Scientist: The starting design is a 72-residue minibinder against a PIN domain-containing protein from Streptomyces.

Target: MKPQPPAVLDSSALVAWVFQEKGADVVDGLLSEAATTAANLTEVTYVCLQRGYTRPPQELHQDLAALGLSVEPATADEAVRAGQLIHESRRDRQQYDGRTLALGDALCIALAERLRRPLVTGDTLWKDMEDRFTVPVHLFR

Starting design: MSREEREAERLARAARRLLYRAEELGEPPSEEELSRLDRGVKEALRAGRLSPDEGTYLMLKLAVVKRRRRRR

In silico complex, binder last:
């Protein structure tokens, strides 16, 4: 795979790589310069523990960081933007078959907008809502 | 234990030996062995022949060793 511009990965992309699920090879090529939210790391950590990972969760974070993944804290501006995105998704949910953005989804999108980087996710709702974001959405699977 | 599970176990042992040599003994791994083990652990994890606990752990550690090798 050619070098790609830095991307923002959501929890679905990271989980797919960690457990080598469908699309993991795409995510593997993106990790070295990728960013994600602290909220996404929360979900990755929980999913790993739920699936039987018994090593210290801090080591999981340290290894991902050593691979080049940057875990970003949320800013107040991102929190405000995330709230707007959640509101819009719920207001207009009939356009999206009743699907809405969760808090973690909206924070991840707001981060990508701040960084001006493409989003990489397995969630087709984000792709369907792409015209409402300032950055493109790519499905990794 | 199936043949595939025995092969995955041998693969995991080889990965642990490589990691021990790299981390504790300071012995740089061959690129060929590292690539083979990285691929094998990923395939075994994908196929369910390694547990997430061991398979994910080994995959992460091999990837870190692989990245450090490239940065040198």
């Amino acid at each position: 795979m050619k070098p790609q511009p830095p991307a923002v990965l959501d929890s679905s992309a990271l989980v797919a790589w960690v457990f080598q699920e469908k699309g993991a090879d795409v995510v593997d090529g993106l990790l070295s310069e990728a960013a994600t939210t602290a909220a996404n790391l929360t979900e990755v950590t929980y999913v790993c523990l739920q699936r039987g990972y018994t090593r210290p969760p801090q080591e999981l974070h340290q290894d991902l960081a050593a691979l080049g993944l940057s875990v970003e804290p949320a800013t107040a501006d991102e929190a405000v933007r995330a709230g707007q995105l959640i509101h819009e998704s719920r207001r207009d949910r009939q356009q999206y078959d009743g699907r809405t953005l969760a808090l973690g989804d909206a924070l991840c999108i707001a981060l990508a907008e701040r960084l001006r980087r493409p989003l990489v996710t397995g969630d087709t709702l984000w792709k369907d809502m792409e015209d409402r974001f300032t950055v493109p959405v790519h499905l990794f699977r | 234990m199936s043949r595939e599970e025995r092969e995955a176990e041998r693969l995991a042992r080889a990965a642990r030996r490589l990691l021990y040599r790299a981390e504790e003994l300071g012995e740089p791994p061959s690129e060929e062995e590292l690539s083979r083990l990285d691929r094998g652990v990923k395939e075994a994890l994908r196929a369910g022949r390694l547990s997430p606990d061991e398979g994910t752990y080994l995959m992460l550690k091999l990837a870190v060793v692989k990245r450090r090798r490239r940065r040198r």

How does it sit?

Colleague: The structures and outcomes here all come from computed predictions, with no measured affinities behind them. On binder helix 2, K42 and R46 form salt bridges with target D28 and D25, while L45 rests against target F19 and Q20. Helix 3 supplies the rest. Its P52, D53 and Y57 meet target F19 and the Y53 to R55 loop, and its T56, M59 and L60 cover target W17 and V18. Further along, binder K61 pairs with target D63, and binder A63, V64 and R67 gather around target L67.

Scientist: What does K42→R + T56→V do?

Colleague: It is computed to be favorable and becomes the parent sequence. R42 keeps the salt bridge to target D28. V56 gives up threonine's hydrogen bond to the target V18 backbone but adds F19 to its packing against V18 and Y53. A nonpolar side chain may suit that patch, though neither mutation is isolated.

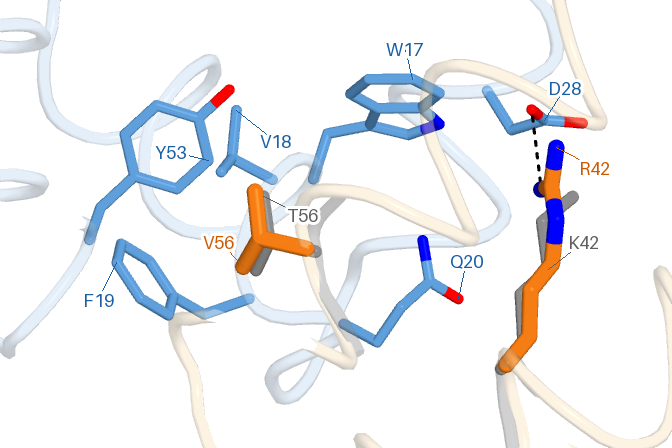
T56→V + K42→R near target V18, F19, D28 and Y53, with old side chains gray, new ones orange and target residues blue. The close-ups each come from a single predicted structure, whose polar contacts are dashed; only those that persist from model to model count as bonds in the text.

Scientist: And E24→T + P52→N + D53→N + M59→N?

Colleague: This mutant scores above the parent sequence, so all four mutations carry forward. Where methionine only packed, N59 hydrogen-bonds to the backbone of target W17 and V18. N52 adds a hydrogen bond to the target R51 backbone, while N53 keeps its bonds to target T54 but loses the R55 salt bridge. Binder position 24 makes no lasting contact. Satisfying exposed backbone groups plausibly helps, but the credit belongs to the set.

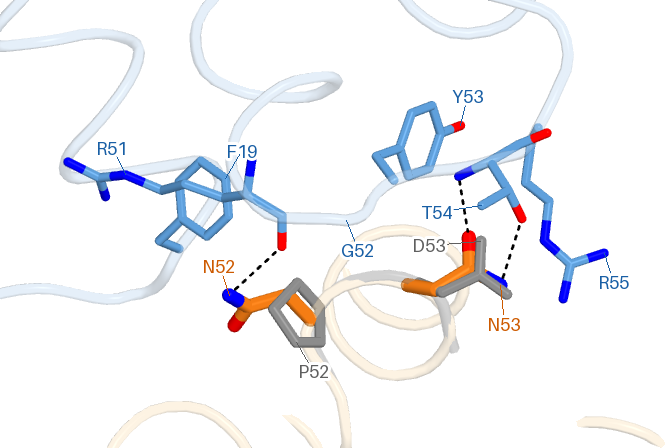
D53→N + P52→N beside target F19, R51, T54 and R55.

Scientist: How about V56→I + N59→A?

Colleague: It ranks worse. I56 touches the same target residues as valine, but A59 only grazes target W17, and its methyl group cannot make asparagine's hydrogen bonds. That loss is a likely cause, although the extra bulk at 56 may contribute.

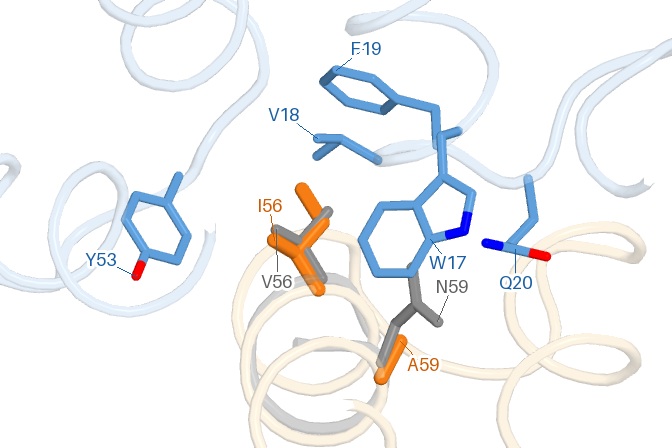
V56→I + N59→A with target W17, V18, F19 and Y53.

Scientist: What comes of R42→M + N59→Y?

Colleague: The pair is predicted to be strongly deleterious. Uncharged M42 loses the salt bridge to target D28. Y59 hydrogen-bonds to target Q20 instead of the W17 and V18 backbone, and binder L45 leaves target F19, suggesting that the ring disturbs the nearby fit.

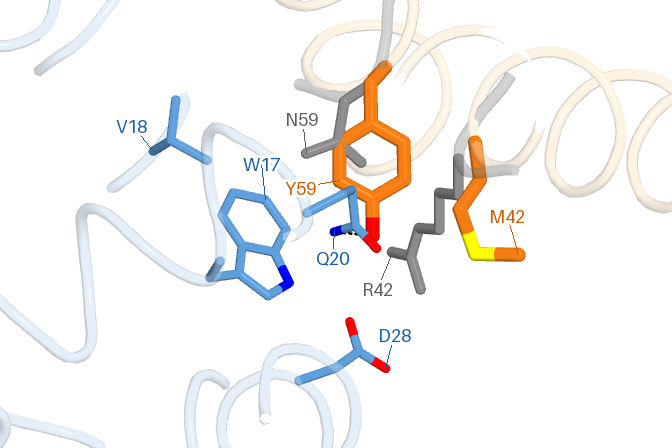
N59→Y + R42→M near target W17, V18, Q20 and D28.

Scientist: And Y20→D + R67→K?

Colleague: That is predicted to be neutral, and the parent sequence stays. Binder position 20, on helix 1, has no steady partner. K67 still lies against target L67 but loses arginine's contact with S32 and its bond to the A66 backbone, so those appear dispensable.

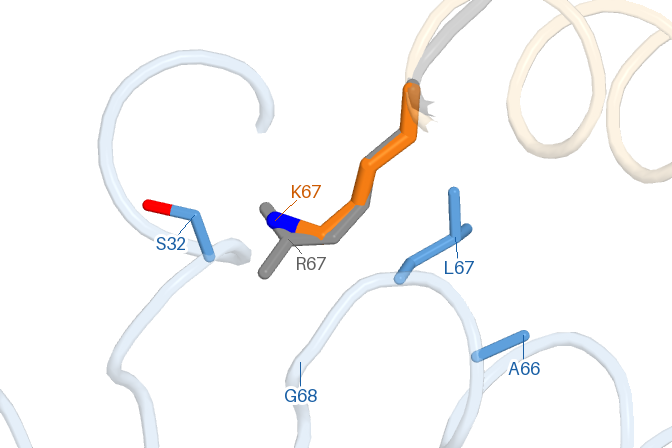
R67→K beside target S32, A66 and L67.

Scientist: How does R46→L + L60→F fare?

Colleague: It scores below the parent sequence. Leucine at 46 cannot make arginine's hydrogen bonds to target Q20. Binder F60 keeps leucine's contacts with target W17, L60, D63 and L64 and adds V18 and L67. Either the wider packing fails to repay the lost bonds, or the ring carries its own cost.

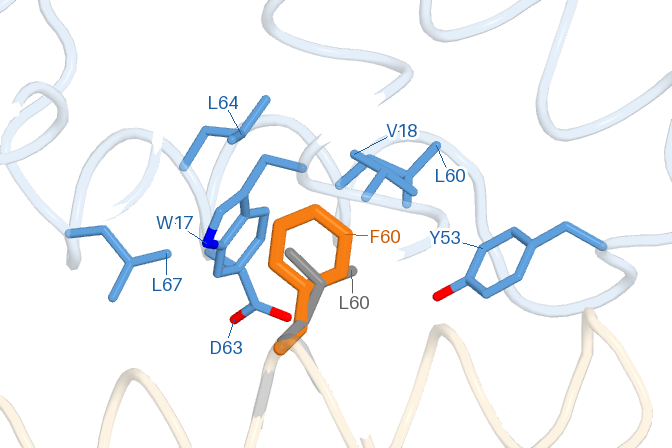
Binder L60→F among target W17, V18, L60, D63, L64 and L67.

Scientist: What about R42→P + N53→T?

Colleague: It ranks far worse. P42 loses the salt bridge to target D28, and proline can distort a helix. T53 bonds to the target G52 backbone in place of T54. Binder N59, though unchanged, also loses its backbone bonds, so the disturbance seems to spread.

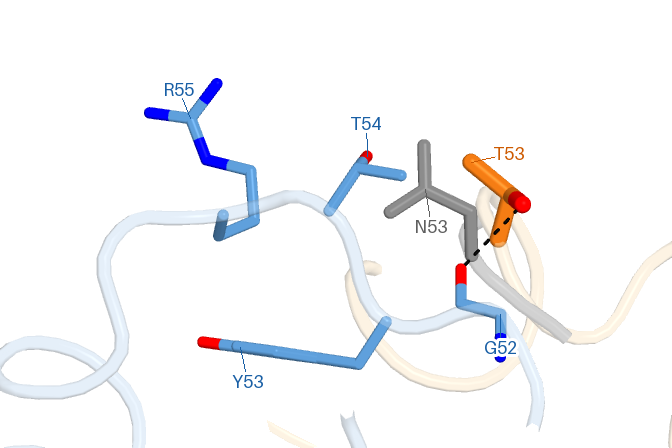
N53→T against target G52, Y53, T54 and R55.

Scientist: And K61→I + V64→R?

Colleague: This is computed to be highly unfavorable. No reliable pose emerges, so only the old contacts offer clues. K61 paired with target D63, and V64 nestled against target D63, A66 and L67. Removing a charge pair while putting a long, charged side chain on a largely nonpolar patch could explain it.

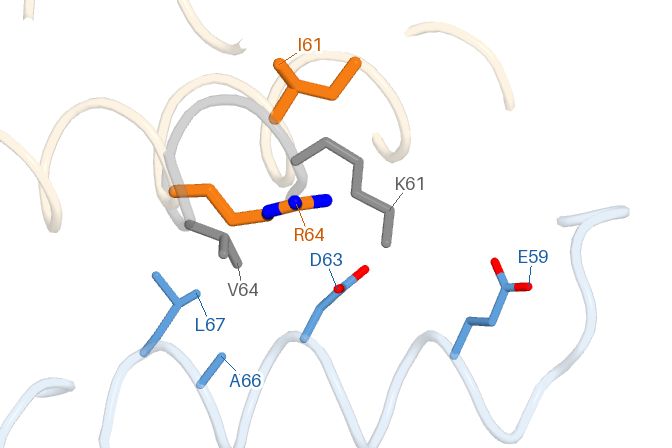
V64→R + K61→I with target E59, D63, A66 and L67.

Scientist: What happens with R42→W + N52→T + N59→E + V64→M?

Colleague: The mutant is predicted to be severely damaging, and its placement is uncertain. Tryptophan cannot replace the salt bridge to target D28, and glutamate at 59 cannot donate a hydrogen bond as asparagine does. Those are possible causes, but the four mutations cannot be separated.

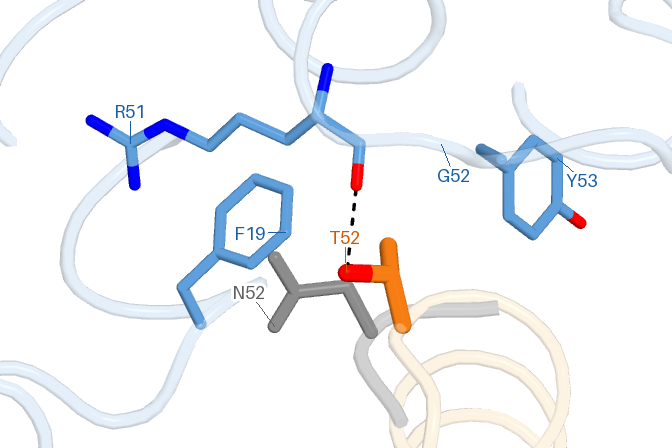
N52→T near target F19, R51, G52 and Y53.

Scientist: And R46→L + L60→I?

Colleague: It scores far below the parent sequence. The bonds to target Q20 vanish again, and binder I60 keeps target W17 and D63 but loses L60 and L64. The earlier F60 mutant shares R46→L and falls less, so isoleucine looks the poorer fit, perhaps because it branches close to the backbone.

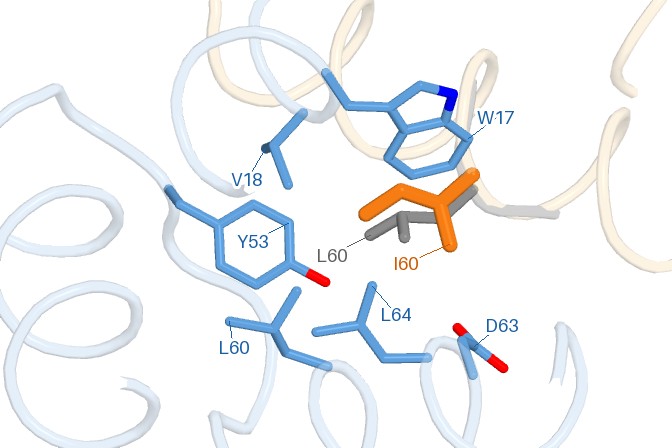
Binder L60→I among target W17, L60, D63 and L64.

Scientist: How about N52→V + V56→Y + Y57→W + N59→F?

Colleague: That combination ranks far worse. V52 and F59 lose asparagine's bonds to the target backbone. Y56 keeps only target F19, leaving V18 and Y53, while W57 still leans on target R55. Binder L45 also loses target F19 and Q20, as though the larger rings hold helix 2 away.

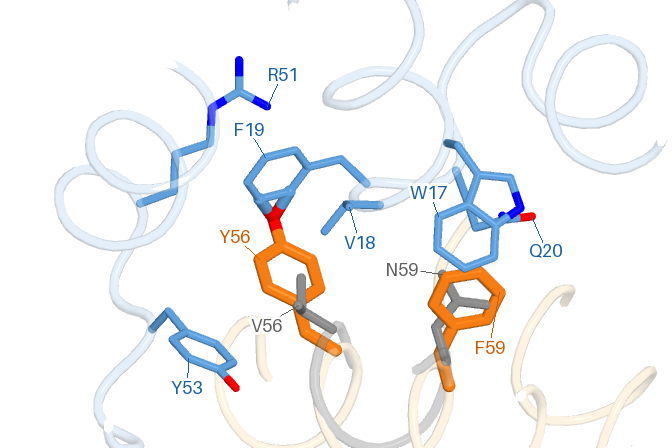
N59→F + V56→Y near target W17, V18, F19, Q20 and Y53.

Scientist: What does N52→S + N53→D + V56→I + N59→F give?

Colleague: It is computed to be unfavorable. S52 only brushes target F19 and R51, and F59 packs on target W17 and V18 without bonding to their backbone. D53 and I56 preserve the old contacts, which points toward 52 or 59 without settling it.

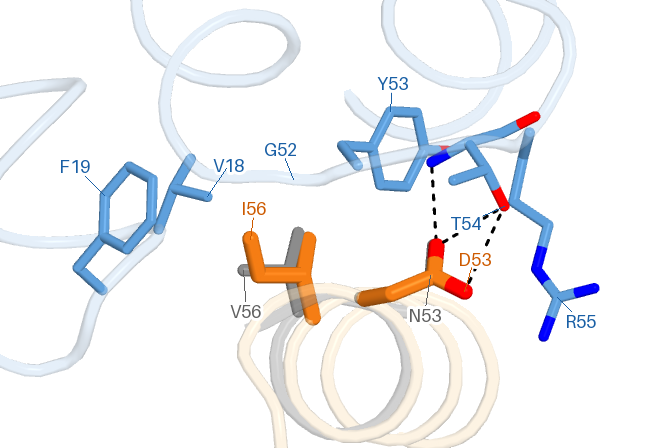
N53→D + V56→I with target V18, F19, Y53, T54 and R55.

Scientist: And V56→I + N59→F by themselves?

Colleague: They also score below the parent sequence, so the mutations at 52 and 53 are not needed for a drop. The backbone bonds from 59 are again missing, and in both mutants binder L60 loses target L60 and L64. Added bulk may be loosening the neighboring packing.

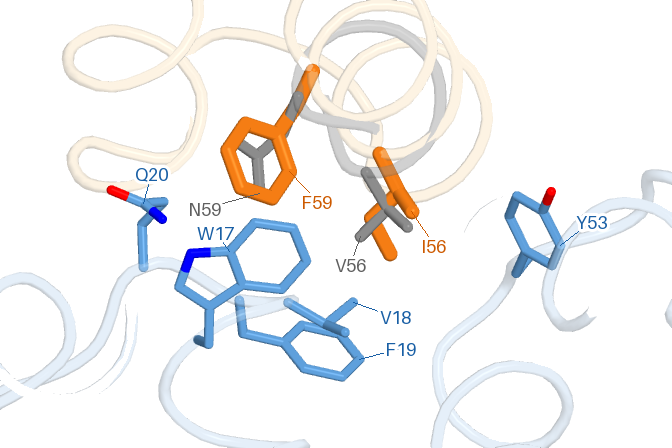
N59→F + V56→I beside target W17, V18, F19 and Q20.

Scientist: What about L45→T + N59→I?

Colleague: It is predicted to be strongly deleterious. The shorter T45 scarcely reaches target F19 and leaves Q20, while I59 touches target W17 and Q20 but makes no hydrogen bond. Losses on both helices probably add up.

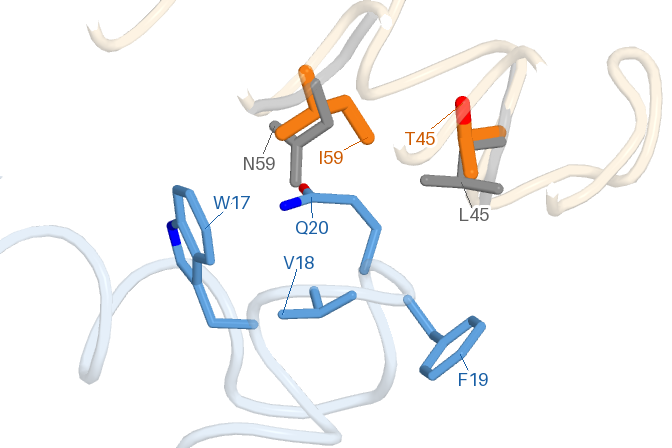
N59→I + L45→T with target W17, V18, F19 and Q20.

Scientist: How does N52→E + V56→I + N59→Q + R67→E do?

Colleague: It ranks far worse, and the contacts do not readily explain why. Q59 keeps the bonds to the target W17 and V18 backbone and adds one to Q20. E52 trades its backbone bond for a salt bridge with target R51, and I56 packs as valine did. E67 retains only target L67, but so did lysine in a neutral mutant.

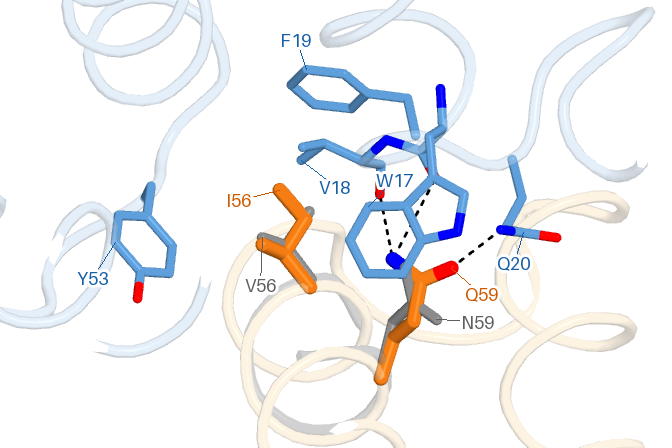
N59→Q + V56→I near target W17, V18, Q20 and Y53.

Scientist: And R42→H + L45→Y + R46→N + V56→K?

Colleague: This set is computed to be highly unfavorable, with no dependable pose. It replaces the helix 2 side chains that held target F19, Q20 and D28, and puts a charge where valine met target V18, F19 and Y53. Either could be costly.

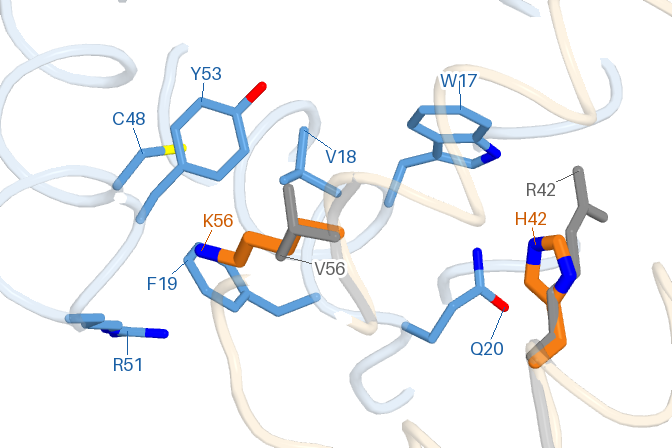
V56→K + R42→H, with the mutant laid onto the parent sequence's pose, near target V18, F19, Q20 and Y53.

Scientist: What comes of R67→H + R71→Q?

Colleague: It is predicted to be tolerated, ranking about level, and is not carried forward. H67 keeps target S32 and L67 but loses the bond to the A66 backbone, again suggesting that bond matters little. Binder position 71 has no stable contact before or after.

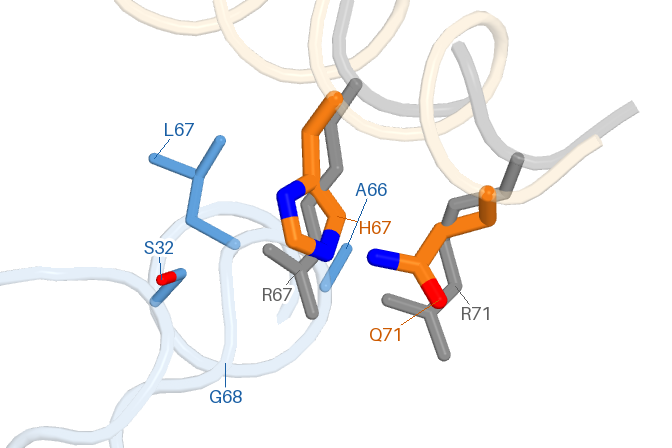
R67→H + R71→Q with target S32, A66, L67 and G68.

Scientist: And R16→E + P28→A + S35→D + N53→D?

Colleague: The mutant is predicted to be neutral, so the parent sequence stands. Binder positions 16, 28 and 35 make no lasting target contact. D53 keeps the bonds to target T54 and regains the R55 salt bridge, and binder K61 gains one with target E59. The extra charge pairs bring no evident net benefit.

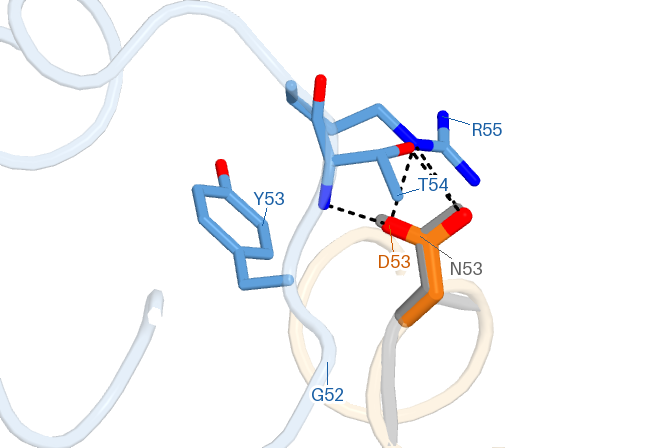
N53→D beside target G52, Y53, T54 and R55.

Scientist: Which design is best overall?

Colleague: The one carrying E24→T + K42→R + P52→N + D53→N + T56→V + M59→N. It ranks far better than the start, and its interface is predicted with confidence.

Final design: MSREEREAERLARAARRLLYRAETLGEPPSEEELSRLDRGVREALRAGRLSNNEGVYLNLKLAVVKRRRRRR

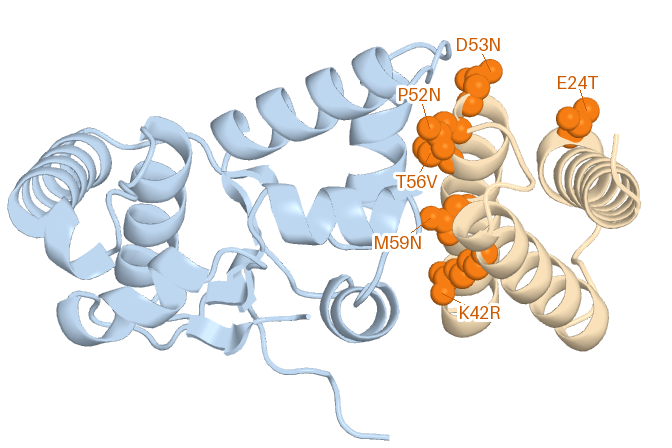
The whole final complex, with the target pale blue, the binder pale orange and side chains that differ from the start as orange spheres.

Scientist: So what does this target want from a binder?

Colleague: The predictions favor modestly sized nonpolar side chains alongside polar ones that reach the target's backbone, though the mutations come in groups and individual roles are inferred. On helix 3, that means V56 against target V18, F19 and Y53, leucine at 60 against target W17, L60 and L64, and N59 bonding to the target W17 and V18 backbone. Binder N52 and either asparagine or aspartate at 53 hold the stretch from target R51 to T54, while binder K61 and V64 meet the helix around target D63. On helix 2, they favor a positive charge at 42 for target D28, leucine at 45 for target F19, and arginine at 46 for target Q20.

Binder position 67 accepts lysine or histidine, and the sampled positions outside the interface appear forgiving. The predictions argue against combinations that replace N59, put a ring or charge at 56, place isoleucine at 60 or a long side chain at 64, or strip helix 2 of its polar contacts.